Biochemist: The target is an Imm27 family immunity protein from Rufibacter sediminis, possibly one domain of it: MRSLYKISLSGRMKLKKEEKELIGHWRVDGMLMKLDDVSQRIKELTESHLLKIATDESGWKVLYKDQEDGRFWELVYSESQMHGGGAPTLVHLSEAEAKESYMVVS

The starting binder is a nanobody, numbered sequentially along its chain: QVQLQESGGGLVQAGGSLRLSCAASGSIADAEFYTWYRQAPGKQREWVATMQSGGFVRYASSVEGRFTLSRDNAKNTVYLQMNSLKPEDTAVYYCNLEKDGTLYWGQGTQVTVSS

Where do they meet?

Structural biologist: The structures and binding effects here all come from computation, not measurement. The target offers strand residues W26, L32 to L35 and Y77, a helix bearing S39, Q40 and K43, and loops spanning E57 to W60 and Q81 to G86. The binder's CDR1 and CDR2 gather around target W60, its CDR3 meets the strands and helix, and its framework reaches the second loop.

Biochemist: The first round changes G to L at position 101 in CDR3, where glycine makes a backbone hydrogen bond with target L35. Does that weaken or strengthen binding?

Structural biologist: It strengthens predicted binding, and this becomes the incumbent, the design that further edits build on. Leucine keeps the bond and packs against target L35, Q40 and K43, probably covering surface that glycine leaves bare. Binder Y37 also gains a hydrogen bond to the backbone of target M82.

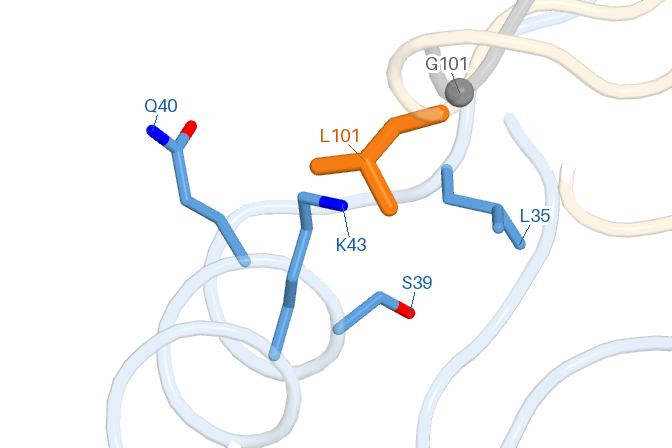
G to L at position 101, with the old residue gray, the new one orange, and target L35, S39, Q40 and K43 blue. The close-ups each come from a single predicted structure, whose polar contacts are dashed; the discussion ignores those that don't recur across predictions.

Biochemist: Next come Q to S at position 52, L to F at 101 and L to Y at 103. The glutamine, in CDR2, touches target G59 and W60, while the leucines cover the helix and target W26 and M33. Does the binder attach better?

Structural biologist: No, it is predicted to attach far less well. No reliable pose emerges, so contacts cannot explain the loss.

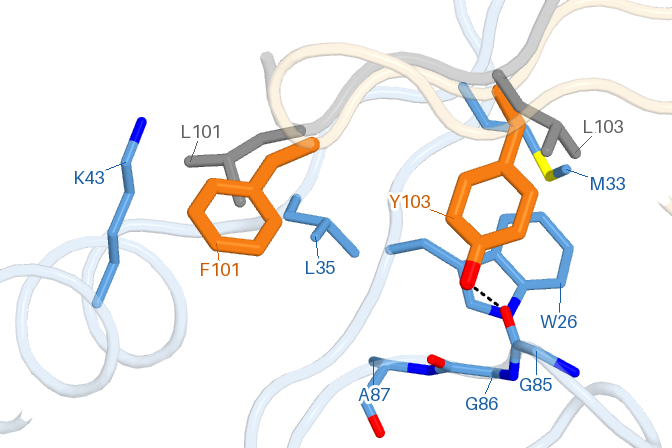
L to Y at position 103 and L to F at 101, near target W26, M33, L35 and K43.

Biochemist: Is Q to N at position 52 an improvement or a regression? The glutamine hydrogen-bonds to the backbone of target G59 and rests against W60.

Structural biologist: A predicted improvement, and it is carried forward. Asparagine keeps both contacts, and binder F56 picks up packing against target W60. The shorter amide may let CDR2 settle closer while preserving the bond.

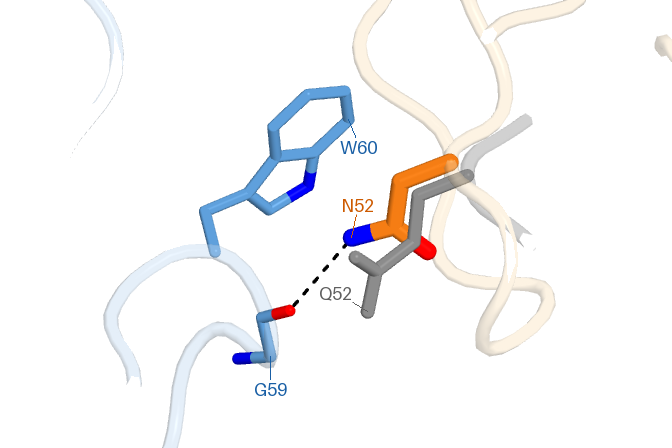
Q to N at position 52, beside target G59 and W60.

Biochemist: Now F to P at position 33 in CDR1, with T to V at 50 and F to L at 56 in CDR2. All three old residues touch target W60. Beneficial, detrimental or neutral?

Structural biologist: Strongly detrimental in the prediction, with no trustworthy pose to inspect. Removing two rings around that tryptophan could be responsible, as could proline's constraint on the backbone.

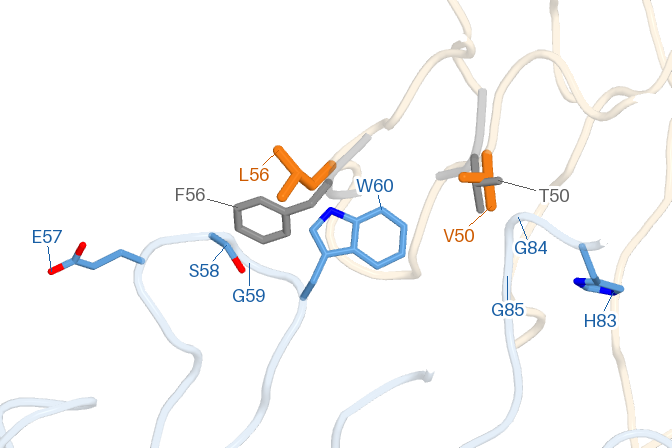
F to L at position 56 and T to V at 50, near target S58, G59, W60 and G84.

Biochemist: Does L to A at position 103 weaken or strengthen binding? The leucine lies against target W26 and M33, pairing backbones with the latter.

Structural biologist: Neither; predicted binding is steady, and the incumbent stays. Alanine loses the M33 packing but retains W26 and the backbone bond, which may be what matters. Binder Y37 and E98 gain contacts with target H83 and G85, respectively.

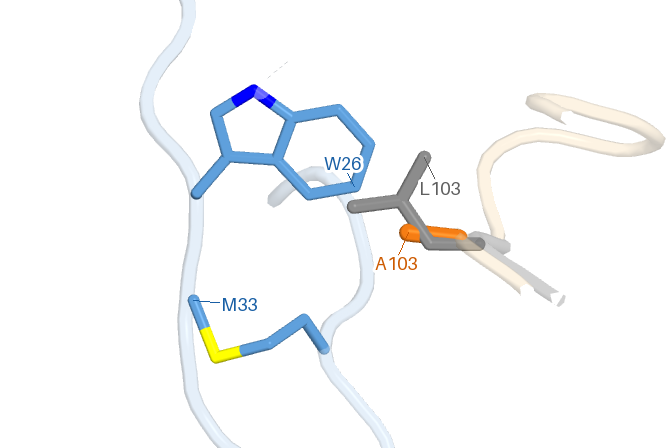
L to A at position 103, beside target W26 and M33.

Biochemist: That same L to A at position 103 now joins Y to L at 34 and E to V at 98. The CDR1 tyrosine has no stable target contact, and the CDR3 glutamate touches target W26. Does this attach better?

Structural biologist: Yes, it is predicted to, and all three edits enter the incumbent. Binder V98 and A103 both meet target W26, while L34 makes no lasting contact. Nonpolar valine plausibly suits an indole ring better than a charged glutamate does, but its share cannot be separated from the others.

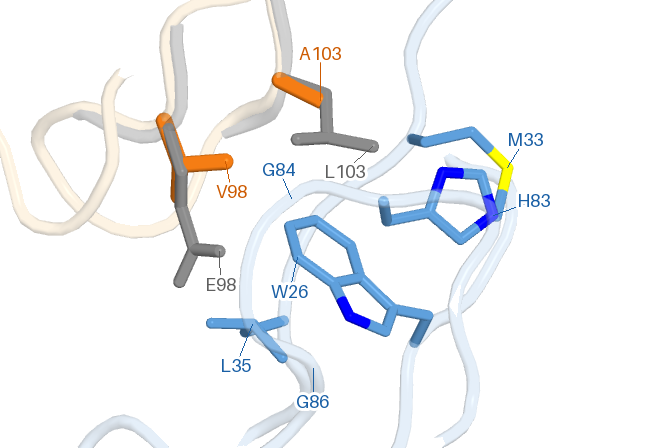
L to A at position 103 and E to V at 98, near target W26, M33 and H83.

Biochemist: Take T to R at position 50, F to L at 56 and L to M at 101. The first two old residues touch target W60, the third the helix. Improvement or regression?

Structural biologist: A large predicted regression. Arginine adds hydrogen bonds to the target backbone and methionine reaches target S39, but L56 loses target S58 and W60. A salt bridge from binder E32 to target K43 also goes. Those losses may outweigh the additions.

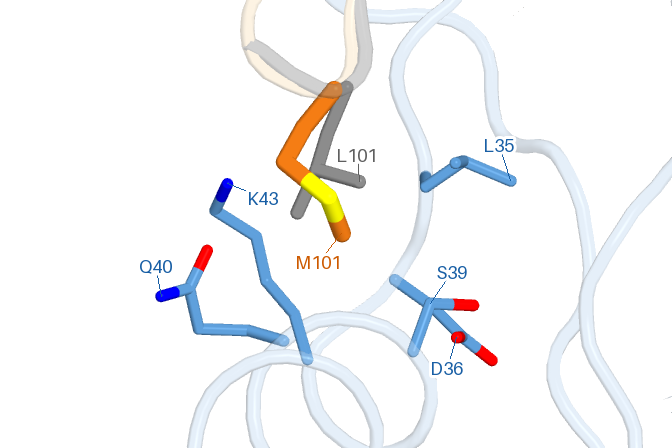
L to M at position 101, beside target L35, S39, Q40 and K43.

Biochemist: Choose a label for F to V at position 33, where the ring contacts target W60, Y77 and G85: beneficial, detrimental or neutral.

Structural biologist: Detrimental, as modelled. Valine touches only target G84, and seems too short to reach the two aromatic residues.

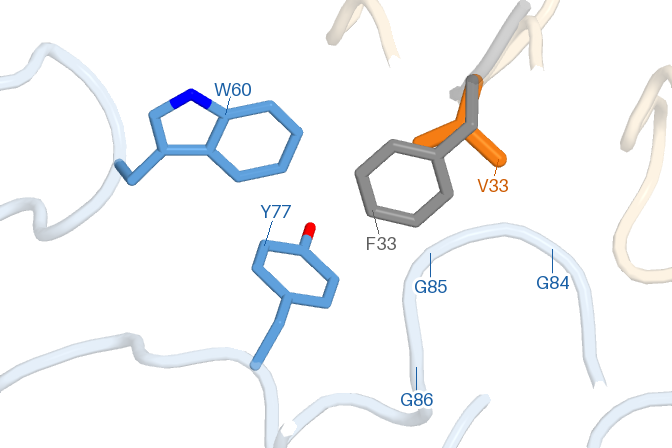
F to V at position 33, near target W60, Y77, G84 and G85.

Biochemist: This round has T to Y at position 35, M to Y at 51 and L to Y at 101. The CDR1 threonine sits against target G84, the CDR2 methionine grazes W60, and the leucine covers the helix. Weaker or stronger?

Structural biologist: Much weaker, by prediction. Binder Y101 keeps leucine's contacts, Y51 has no steady partner, and Y35 only brushes the target's glycine-rich loop. Binder W47 and R58 gain contacts, but Y37 loses its hydrogen bond to target G84. The added bulk may disturb how that loop sits, though no single edit can be blamed.

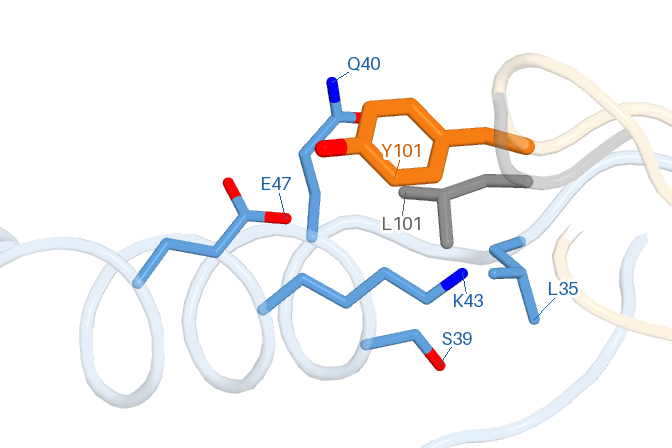
L to Y at position 101, near target L35, Q40, K43 and E47.

Biochemist: What about T to V at position 35, V to S at 57 and A to Q at 103? Threonine meets target G84, the CDR2 valine skims W60, and alanine contacts W26 and M33. Does the binder attach better?

Structural biologist: No, it is expected to attach about as before, so the incumbent stands. Those contacts persist, and glutamine adds packing against target M33. Valine probably fits position 35 because it resembles threonine in shape.

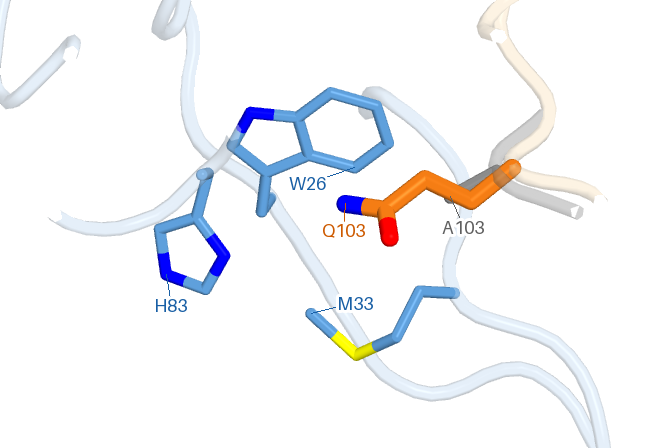
A to Q at position 103, beside target W26, M33 and H83.

Biochemist: Is L to S at position 101 an improvement or a regression? The leucine lies across target L35, Q40 and K43.

Structural biologist: A computed regression. Serine keeps the backbone bond and packing with target L35 but loses Q40 and K43, and binder E32 loses its salt bridge. Like glycine, serine appears too small to cover the helix.

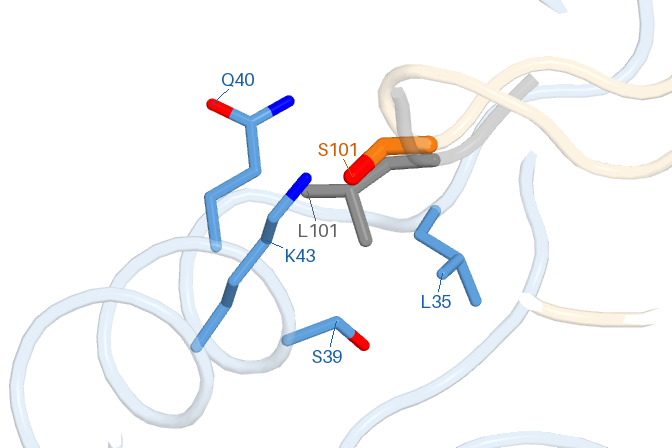
L to S at position 101, beside target L35, S39, Q40 and K43.

Biochemist: Then F to W at position 33, F to W at 56 and V to F at 57. Both phenylalanines press on target W60, which the valine hardly reaches. Which label applies?

Structural biologist: Strongly detrimental to predicted binding. Binder W33 keeps the old partners and F57 remains peripheral, but W56 loses target W60. Despite new contacts from binder Y37 and T50, the larger rings may fit this site poorly.

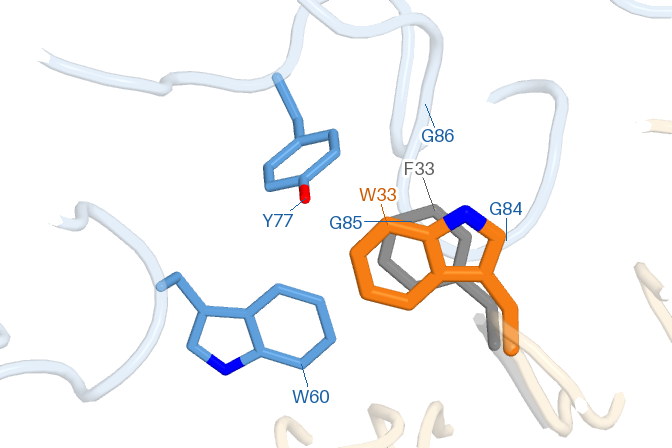
F to W at position 33, near target W60, Y77 and G85.

Biochemist: Do F to M at position 33, F to L at 56 and N to H at 96 weaken or strengthen binding? The rings flank target W60, and the CDR3 asparagine grazes G84.

Structural biologist: They greatly weaken it in the model. Histidine reaches target H83, but methionine loses G85 and leucine keeps only G59. Binder Y37 also loses its bond to target H83, and binder L101 leaves target K43. Thinner packing is a plausible cause, though the edits' effects are entangled.

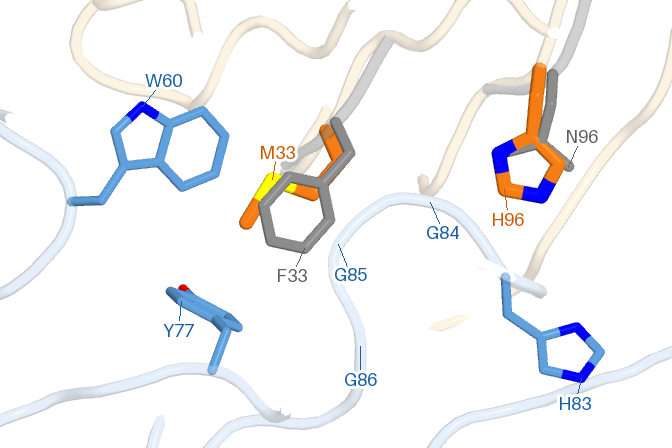
F to M at position 33 and N to H at 96, near target W60, Y77, H83 and G84.

Biochemist: A to L at position 103 restores the starting residue, where alanine touches target W26 and bonds to the M33 backbone. Does it attach better?

Structural biologist: No, about as before in the prediction, and alanine stays. Leucine regains packing against target M33, which again seems to add little.

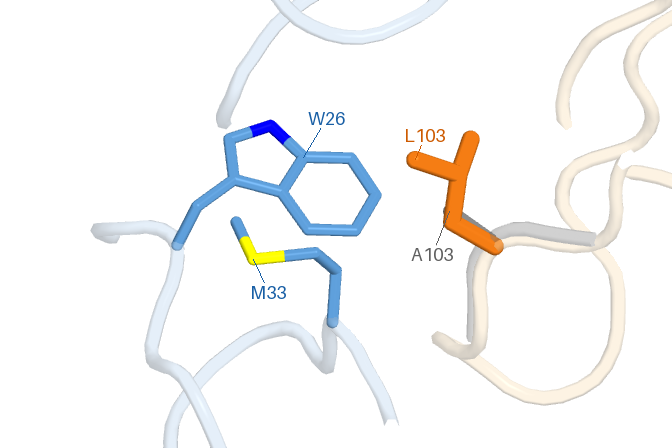
A to L at position 103, beside target W26 and M33.

Biochemist: Consider F to W at position 33, F to R at 56 and R to L at 58, also in CDR2. Each old residue contacts target W60. Improvement or regression?

Structural biologist: A large modelled regression. Binder W33 and L58 still touch target W60, but R56 gives it up while hydrogen-bonding to the backbone of target E57 and S58. Such bonds compete with water and may poorly replace aromatic packing, although the other edits could contribute.

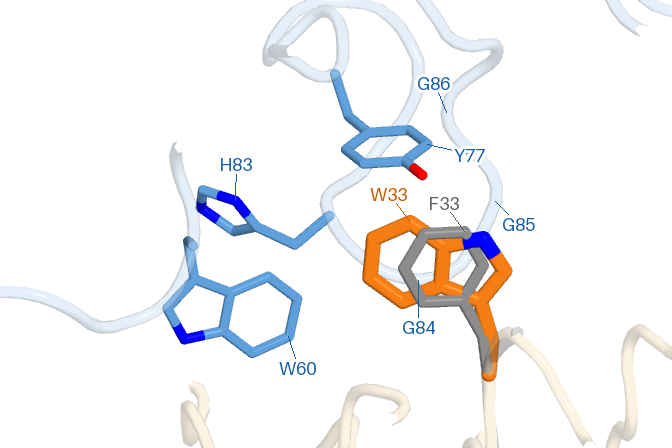
F to W at position 33, near target W60, Y77, H83 and G84.

Biochemist: Now F to Y at position 33, N to I at 52 and F to N at 56. All three old residues meet target W60, and the asparagine bonds to G59. Beneficial, detrimental or neutral?

Structural biologist: Strongly detrimental, as computed. Tyrosine gains target W26 and G86, but only isoleucine still touches W60, and it cannot make the G59 bond. Binder L101 also loses target K43. Together the edits probably loosen the hold on the W60 loop.

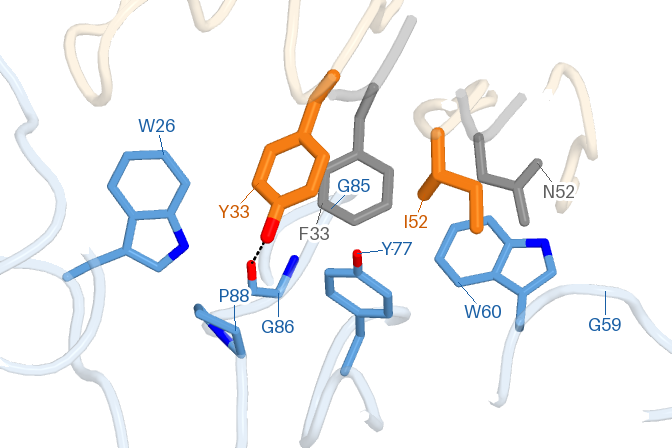
F to Y at position 33 and N to I at 52, near target W26, G59, W60, Y77 and G86.

Biochemist: Does F to L at position 56, on its own, weaken or strengthen binding? The ring spans target S58, G59 and W60.

Structural biologist: It weakens predicted binding. Leucine retains only target G59, suggesting that hydrophobicity alone is insufficient and that a flat ring lies better along this loop.

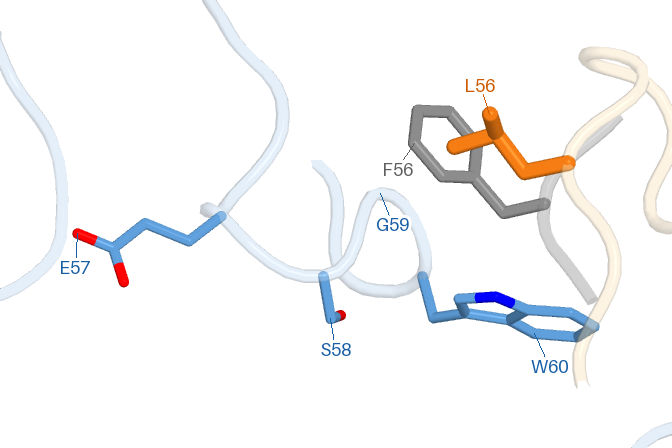
F to L at position 56, beside target E57, S58, G59 and W60.

Biochemist: And N to F at position 52, where asparagine bonds to target G59 and leans on W60? Does the binder attach better?

Structural biologist: No, it is predicted to attach far less well. Phenylalanine still touches target W60, and binder F33 gains target G84, but the G59 bond disappears. A bulky ring probably leaves that backbone without a polar partner and may crowd the loop.

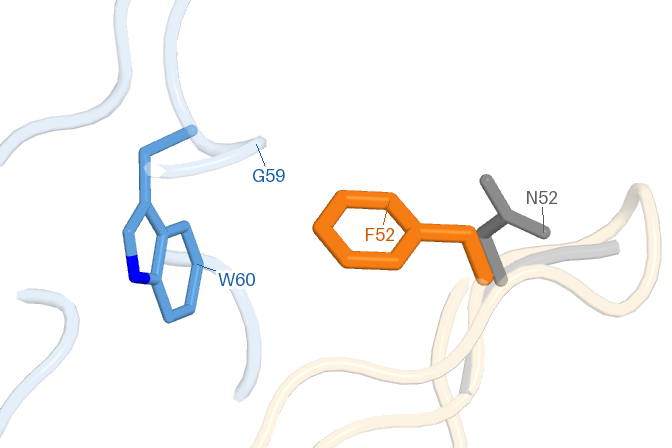
N to F at position 52, beside target G59 and W60, with the old binder laid onto the new pose.

Biochemist: Here are F to H at position 33, F to Y at 56 and A to T at 103. The rings contact target W60, and alanine meets W26 and M33. Improvement or regression?

Structural biologist: A predicted regression. Histidine keeps the old partners and bonds to the backbone of target G84, which binder V98 now touches too. Threonine adds packing on target M33, but tyrosine loses W60. That loss may matter, as may histidine's polarity; neither is isolated.

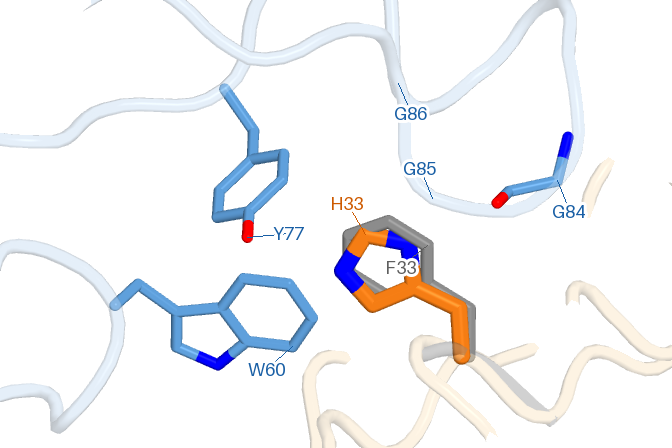
F to H at position 33, near target W60, Y77, G84 and G85.

Biochemist: Which design comes out best overall?

Structural biologist: The incumbent from the sixth round: QVQLQESGGGLVQAGGSLRLSCAASGSIADAEFLTWYRQAPGKQREWVATMNSGGFVRYASSVEGRFTLSRDNAKNTVYLQMNSLKPEDTAVYYCNLVKDLTAYWGQGTQVTVSS

It carries Y to L at position 34, Q to N at 52, E to V at 98, G to L at 101 and L to A at 103. It is predicted to bind far better than the start, with moderate confidence in the modelled interface.

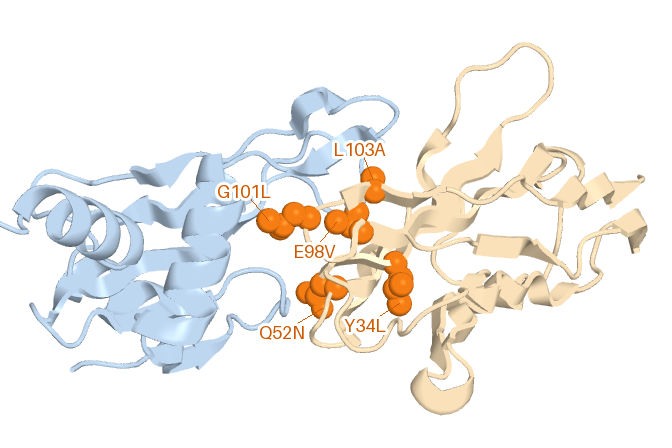
The whole final complex, with the target pale blue, the binder pale orange, and side chains that differ from the start as orange spheres.

Biochemist: So what does this target want from a binder?

Structural biologist: Around target W60, the predictions favor phenylalanine at binder positions 33 and 56, with a short amide at 52 bonding to the backbone of target G59. In CDR3 they favor leucine at 101 to cover target L35, Q40 and K43, alongside backbone pairing with target M33 and L35. Valine at 98 appears to suit target W26, though it is never tested alone. Position 103 is permissive, with alanine and leucine on par, and binder Y37 holds the backbone of the target's glycine-rich loop.

They disfavor shrinking 33 to valine, replacing the ring at 56 with leucine, putting phenylalanine at 52, or leaving a tiny residue at 101. Combinations that add several large aromatics also fare poorly, and extra contacts elsewhere do not rescue any design in which position 56 loses target W60.